Tuning a nanobody against a Microbacteriaceae glutaminase

The starting design is a 116-residue nanobody that lies against a glutaminase from Microbacteriaceae, using all three CDR loops and one face of its framework. All structures and outcomes here are computed predictions, untested by experiment.

Target sequence: MDETPSEQVRRLVARSIEALEAQNVHDEALGVMREPRGFSVFKTAPMIVPAGRAWRLGVLLVDRSGGVYETGDVTRAIEPLRAVTNRSAEAEARRDDRRAAARGKFPEGEVVNHRYAPLALDDESLAAGSGPLEVRDGAVVVHWDRSSPGRGVSTLDRYLADRVSVLTLD

Starting nanobody: QVQLQESGGGLVQPGGSLRLSCAASGDIDSILEAGWYRQSPGKQRELVATIRDQDRIVHVYSVKGRFTISRENAKNAWYLQMNSLKPEDTGVYYCHALGDNGKFSWGQGTQVTVSS

The two are predicted to dock like this:
Amino acid sequence: MDETPSEQVRRLVARSIEALEAQNVHDEALGVMREPRGFSVFKTAPMIVPAGRAWRLGVLLVDRSGGVYETGDVTRAIEPLRAVTNRSAEAEARRDDRRAAARGKFPEGEVVNHRYAPLALDDESLAAGSGPLEVRDGAVVVHWDRSSPGRGVSTLDRYLADRVSVLTLD
Amino acid sequence: QVQLQESGGGLVQPGGSLRLSCAASGDIDSILEAGWYRQSPGKQRELVATIRDQDRIVHVYSVKGRFTISRENAKNAWYLQMNSLKPEDTGVYYCHALGDNGKFSWGQGTQVTVSS
């Protein structure tokens, strides 16, 4: 009797959580952007608010409850350093994210994940492809190189083992 | 974009050591993780070591206690110290950077051969 893809994911995620907890590996914050509210002089600034915690395992986020997410953007809850050169719109957007995280109720310097996406982990979703996850020859695989999808493919088993092993001591 | 260049590969006897270097240029402020992958003949690329540098904090991760990664922020460089090398460590070693937008940048690779 073979394990279903959904059962495979749950088992491998549980194994990863156990290993990470056993060594008290530092997790990261999850956050959600709160849009500005109010009018005129009463308008609040953009803020990233806390929404939980997860370990970032490359292209995956794994929370302590077994939730799995595709990573989005990452920022830090610390006021950006004073600019000394002109910056692109992209660079300024990154500084805005840092400011929004700094306004949140995170520890100073906390790494904050935002714009991440929950992954559907039922058998039908995995068979059709769930973010970077899909089923190949009865095993769940991860497409971990978003810039070159054909280059970076691993079984979920290998992927999680590798990402956990570099976060834990031998 | 981030441009990466590896150096330090070569031929070494089993039990020997090598130190790989990766130099980064371009949009270095976007780098969230830095590290090394390797590709052995006939295999897929695999993660060897990664370091998360959230300013000047260096997180050192090792593979089975033989490899140590480090980062030198002043030079925008990171290193892989490889000790007690074995023939199965033979392959092309790629430095990589993961940006804060989830995109990877890769070097061209440097050959490491552990033989005789």

Residues are numbered sequentially along each chain, not by an antibody scheme. Binder Tyr37, Arg45, Phe104 and Trp106 gather around target Trp144, while binder Leu47, Thr50 and Tyr61 rest against target Val166. The binder's Glu33 forms salt bridges with target Arg56 and Arg163, and its Asp27 and Asp100 pair with target Arg94. Each design is compared with the parent sequence, meaning the best one so far.

Problem: What does p.Thr50Ala do in the binder's CDR2?

Solution: The modelled interface improves greatly, and this design becomes the parent sequence. Alanine gives up threonine's contact with target Val166, and the pose shifts, parting binder Glu33 from target Arg56 and binder Leu47 from Val166. These losses do not explain the gain, though a smaller side chain may let the nanobody settle more comfortably.

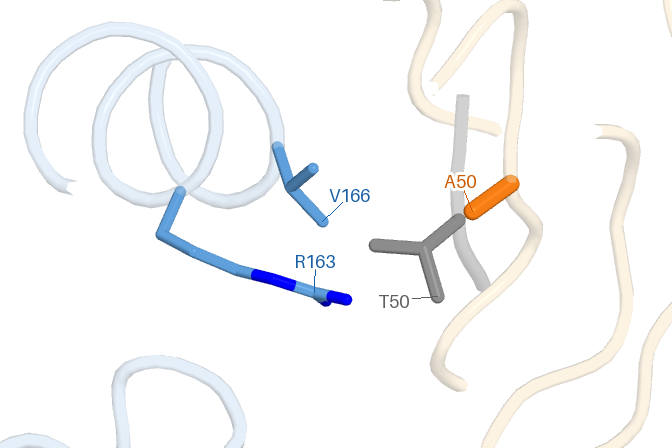
The p.Thr50Ala site near target Arg163 and Val166, with the old side chain gray, the new one orange and target residues blue. Each close-up shows one of several predicted models, with close polar atoms joined by dashes; a bond that most other predictions lack is treated as absent in the text.

Problem: How does p.Phe104Asp fare in CDR3?

Solution: It is predicted to bind far worse and is dropped. The phenylalanine ring lies against target Trp144 and Asp145. Aspartate gains a hydrogen bond to the backbone of target Arg146, but probably pays more for losing that packing and bringing a negative charge beside Asp145.

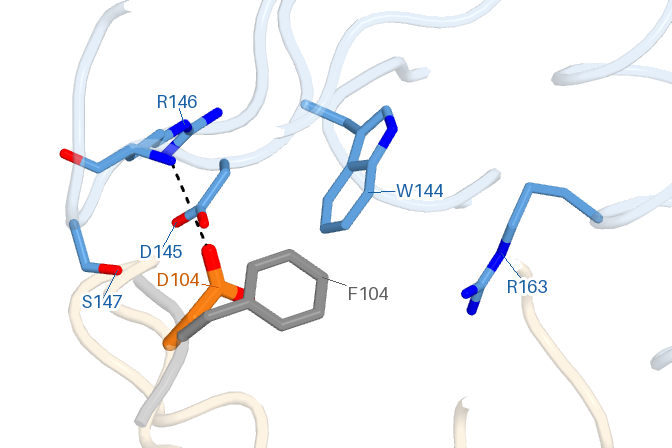
The p.Phe104Asp site with target Trp144, Asp145 and Arg146.

Problem: What follows from p.Asn101Gly in the same loop?

Solution: The design is far inferior by the score, so the parent sequence stays. Asparagine only grazes target Gly72, Asp73 and Arg146. Glycine makes a backbone hydrogen bond with Gly72, but binder Asp100 loses its backbone bond to target Val74 and its salt bridge to target Arg94. Glycine's flexibility may let the loop rearrange at its neighbour's expense.

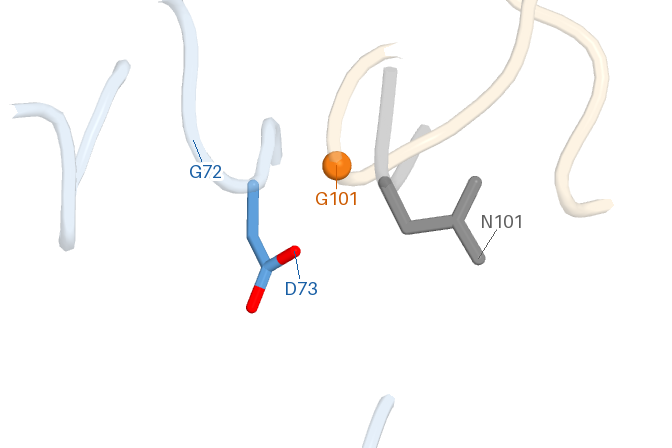
The p.Asn101Gly site with target Gly72 and Asp73.

Problem: What happens with p.Val58Gly in CDR2 and p.Lys103Arg in CDR3?

Solution: The pair is predicted to improve binding, and both enter the parent sequence. Arginine lies against target Arg146, whereas lysine only brushes target Ser147. Binder position 58 goes from no stable contact to a faint one with target Val166. In the framework, Leu47 gains packing with target Arg163 and Val166, and Val60 with target Asp162. Either mutation could be responsible.

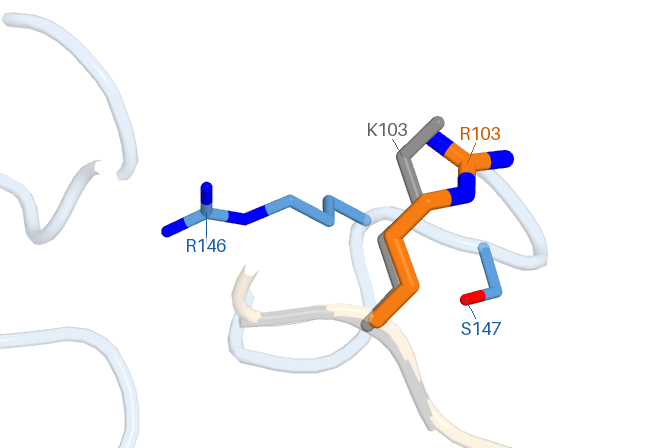
The p.Lys103Arg site with target Arg146 and Ser147.

Problem: How do p.Asp27Arg in CDR1 and p.Gly102Asp in CDR3 perform together?

Solution: The modelled interface deteriorates sharply, and neither is kept. Binder Asp102 trades glycine's backbone bond to target Arg146 for a salt bridge, and also bonds to target Thr71. At binder position 27, however, a salt bridge to target Arg94 becomes a meeting of positive charges. The pose shifts, and binder Arg103 leaves Arg146. Repulsion is a plausible cause, but the mutations are not separated.

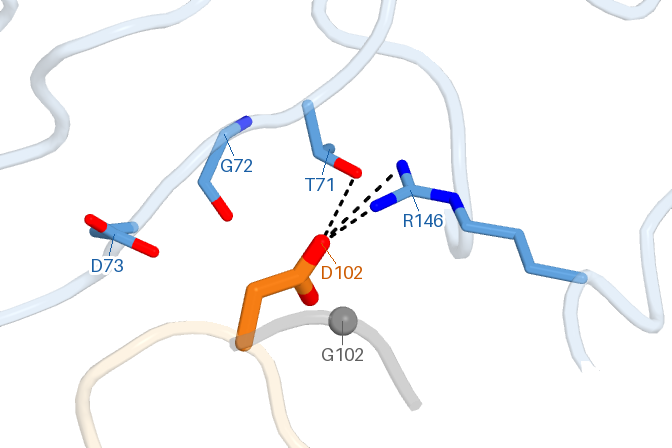
The p.Gly102Asp site with target Thr71, Gly72, Asp73 and Arg146.

Problem: What about p.Ser30Glu in CDR1 with p.Arg56His in CDR2?

Solution: This is a poorer predicted binder and is set aside. Both original residues hardly reach the target. Glutamate now forms salt bridges with target Arg76 and Arg98, and histidine meets target His26 and Leu167. Meanwhile, CDR3 loses backbone hydrogen bonds to target Val74 and Arg146, which may outweigh the new contacts.

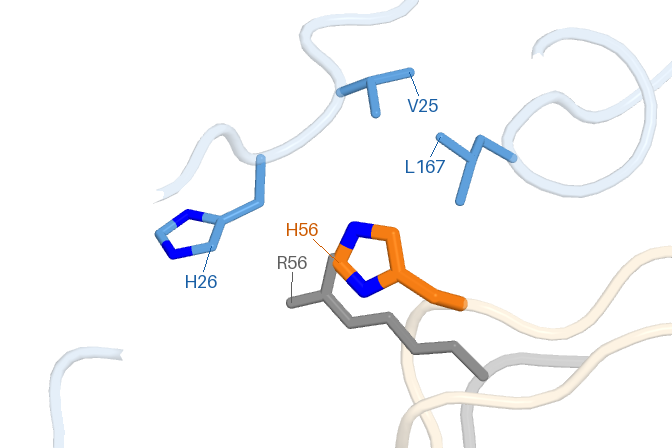
The binder's p.Arg56His site with target Val25, His26 and Leu167.

Problem: What comes of p.Glu33Tyr in CDR1 with p.Asp53Leu in CDR2?

Solution: The design is predicted to bind much worse and is discarded. In the parent sequence, Glu33 pairs with target Arg163, and Asp53 sits near the like charge of target Glu28. The mutant cannot be placed reliably, so its contacts are unknown. Losing the salt bridge is a reasonable suspect.

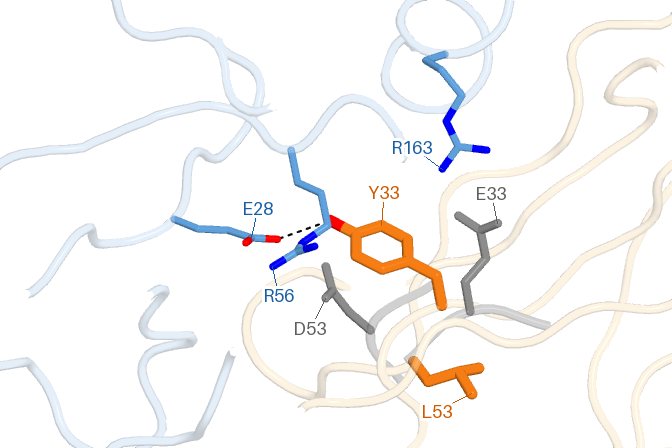
The p.Glu33Tyr and p.Asp53Leu sites with target Glu28, Arg56 and Arg163.

Problem: How does p.Asn101Gly behave alongside p.Arg56Ser?

Solution: The combination is predicted to impair binding severely, leaving the parent sequence in place. Serine loses arginine's light contact with target His26. The pose shifts, and binder Gly101 takes over the backbone bond to target Val74 from binder Asp100. This again suggests that glycine here disturbs the loop's alignment.

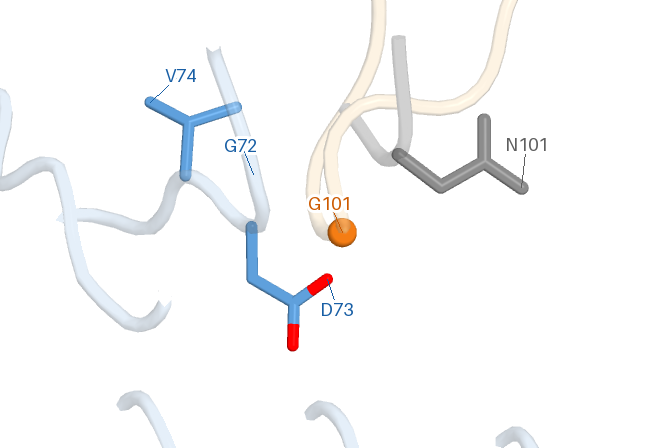
The p.Asn101Gly site with target Gly72, Asp73 and Val74.

Problem: What is the effect of p.Arg52Ser in CDR2 with the reversion p.Arg103Lys?

Solution: Predicted binding is about the same, and the parent sequence stands. Serine gives up the salt bridge to target Glu28, the bond to target Arg56's backbone and the packing against target Leu167. Lysine only skims target Arg146 and Ser147. The contacts do not explain why these losses cost so little, although removing a positive charge near target Arg56 may compensate.

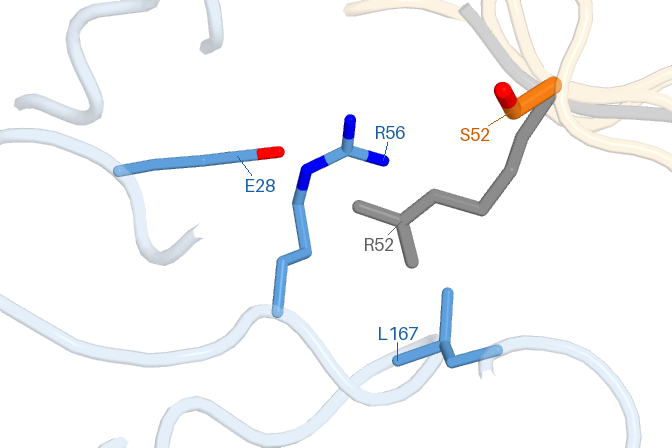
The p.Arg52Ser site with target Glu28, Arg56 and Leu167.

Problem: How does CDR3 respond to p.Asp100Gln with p.Asn101Phe?

Solution: The design is roughly level by the score and is not adopted. Glutamine loses the salt bridge to target Arg94 but still touches target Val74 and bonds to its backbone. Phenylalanine rests on target Asp73 and makes a backbone bond with target Gly72. These gains may balance the lost bridge and the loop's lost contacts with target Arg146.

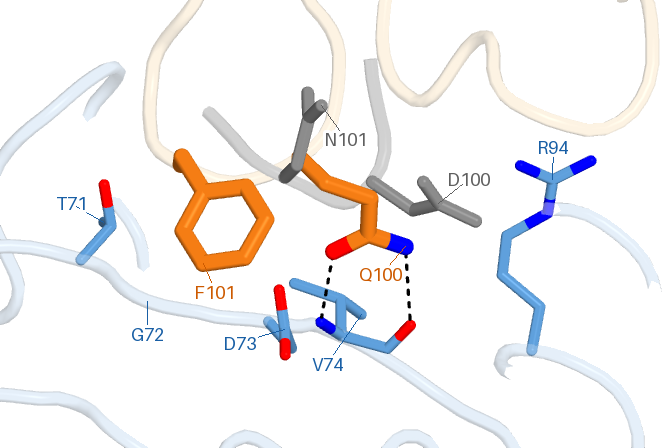
The p.Asp100Gln and p.Asn101Phe sites with target Gly72, Asp73, Val74 and Arg94.

Problem: Where do p.Asp27Ser and p.Arg103Tyr lead?

Solution: The modelled interface holds about steady, and neither is carried forward. Serine drops the salt bridge to target Arg94, while tyrosine preserves packing with target Arg146 and extends it to Ser147. The bridge from binder position 27 seems dispensable in this setting.

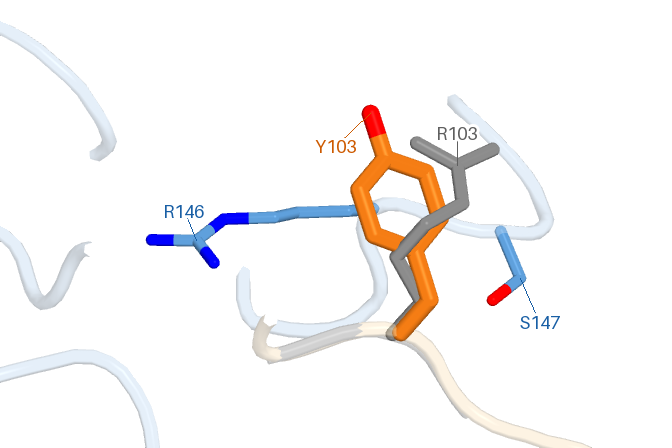
The p.Arg103Tyr site with target Arg146 and Ser147.

Problem: What if the binder takes p.Arg56Tyr and p.Arg103Glu?

Solution: It is a comparable predicted binder, so the parent sequence remains. Tyrosine reaches target Val25 and Leu167 and bonds to the backbone of target His26, which arginine only grazes. Glutamate lies against target Arg146 as arginine does, suggesting that packing matters more than charge at binder position 103.

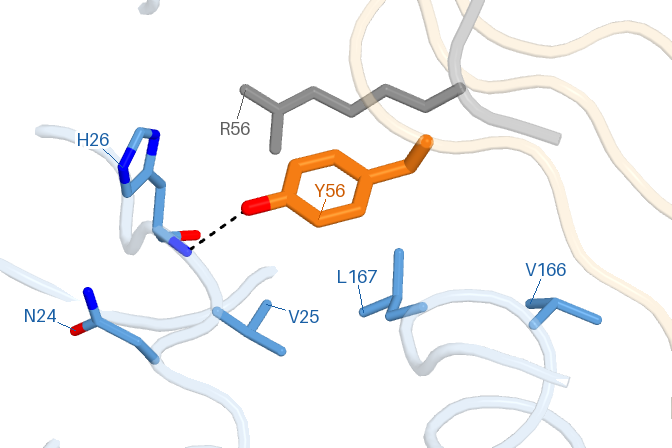
The binder's p.Arg56Tyr site with target Val25, His26 and Leu167.

Problem: What results from combining p.Arg52Ser with p.Gly102Ile?

Solution: This design is far inferior by the score and is rejected. Serine again loses arginine's contacts, and isoleucine meets target Arg94 in place of glycine's backbone bond to target Arg146. Since p.Arg52Ser is tolerated in another pairing, suspicion falls on the bulky, branched isoleucine, though it is not tested alone.

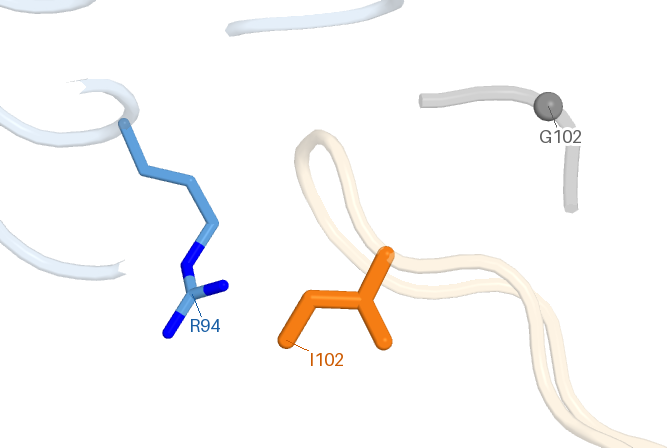
The p.Gly102Ile site with target Arg94, the old binder laid onto the new pose.

Problem: How do p.Glu33Gly and p.Asn101Ile work out?

Solution: They yield a much poorer predicted binder and are left behind. Glycine cannot form the salt bridge to target Arg163, and isoleucine loses even asparagine's faint contacts. In the shifted pose, binder Phe104 leaves target Trp144 and Asp145. Either mutation might start this wider disruption.

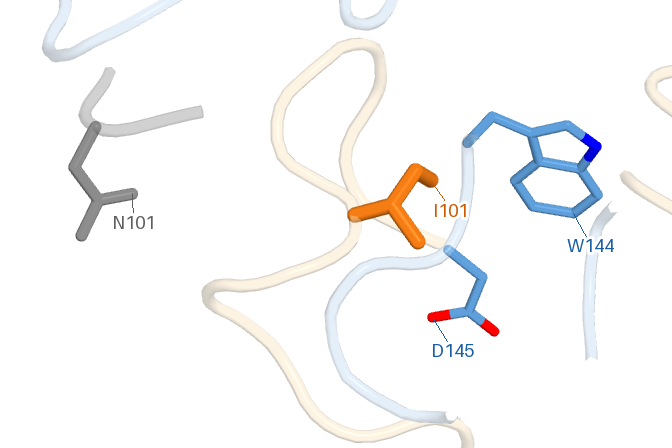
The p.Asn101Ile site with target Trp144 and Asp145, the old binder laid onto the new pose.

Problem: What do p.Ile57Pro in CDR2 and p.Gly102Ser in CDR3 produce?

Solution: The design is predicted to bind better and becomes the parent sequence. Serine keeps the backbone bond to target Arg146 and adds hydrogen bonds to target Thr71 and the backbone of Gly72, a plausible fit for a small polar residue. Proline loses isoleucine's slight contact with target Val166 but might stiffen CDR2, so the credit cannot be assigned.

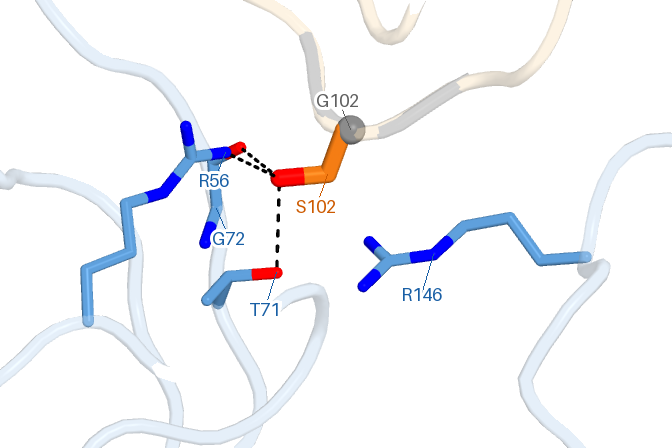
The p.Gly102Ser site with target Arg56, Thr71, Gly72 and Arg146.

Problem: What does p.His59Tyr do in CDR2?

Solution: Predicted binding is essentially unchanged, and histidine stays. Both residues bond to target Ser165 through their backbone, which probably makes the side chain less important. A new hydrogen bond from binder Lys64 to Ser165 brings no clear benefit.

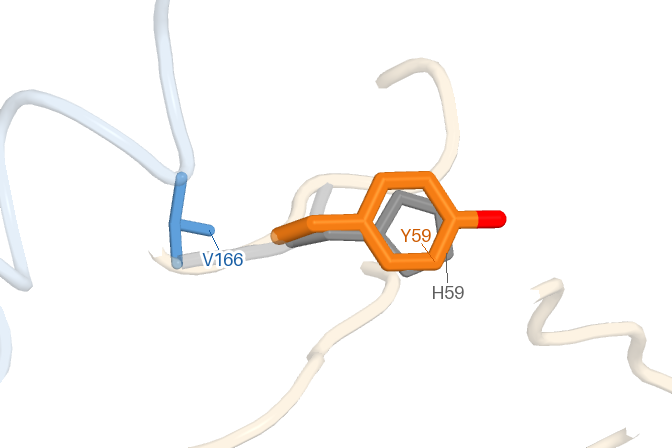
The p.His59Tyr site with target Val166.

The best design overall carries p.Thr50Ala, p.Ile57Pro, p.Val58Gly, p.Gly102Ser and p.Lys103Arg. It is far superior to the start by the score, and its interface is modelled with confidence.

Final nanobody: QVQLQESGGGLVQPGGSLRLSCAASGDIDSILEAGWYRQSPGKQRELVAAIRDQDRPGHVYSVKGRFTISRENAKNAWYLQMNSLKPEDTGVYYCHALGDNSRFSWGQGTQVTVSS

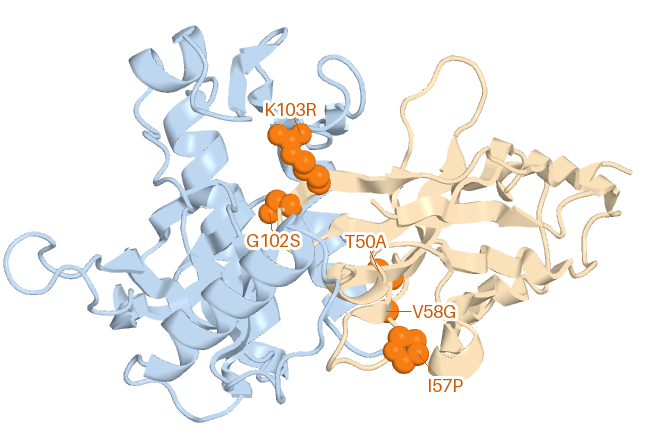
The final complex, with the target pale blue, the binder pale orange and side chains that differ from the start as orange spheres.

For this target, the predictions favor an aromatic cluster of binder Tyr37, Phe104 and Trp106 around target Trp144, though only Phe104 is tested. They favor alanine over threonine at binder position 50 and, on evidence from paired mutations, an acidic Glu33 facing target Arg163. In CDR3, they favor a residue at 100 that bonds to target Val74's backbone, a small polar serine at 102, and a side chain at 103 long enough to lie against target Arg146.

The predictions argue against aspartate at binder position 104 and glycine at 101. With less certainty, they also disfavor isoleucine or aspartate at 102, arginine at 27 and the removal of Glu33. Extra contacts from binder positions 30 and 56 bring no predicted gain in these designs, so preserving the aromatic cluster and the alignment of CDR3 appears to matter more.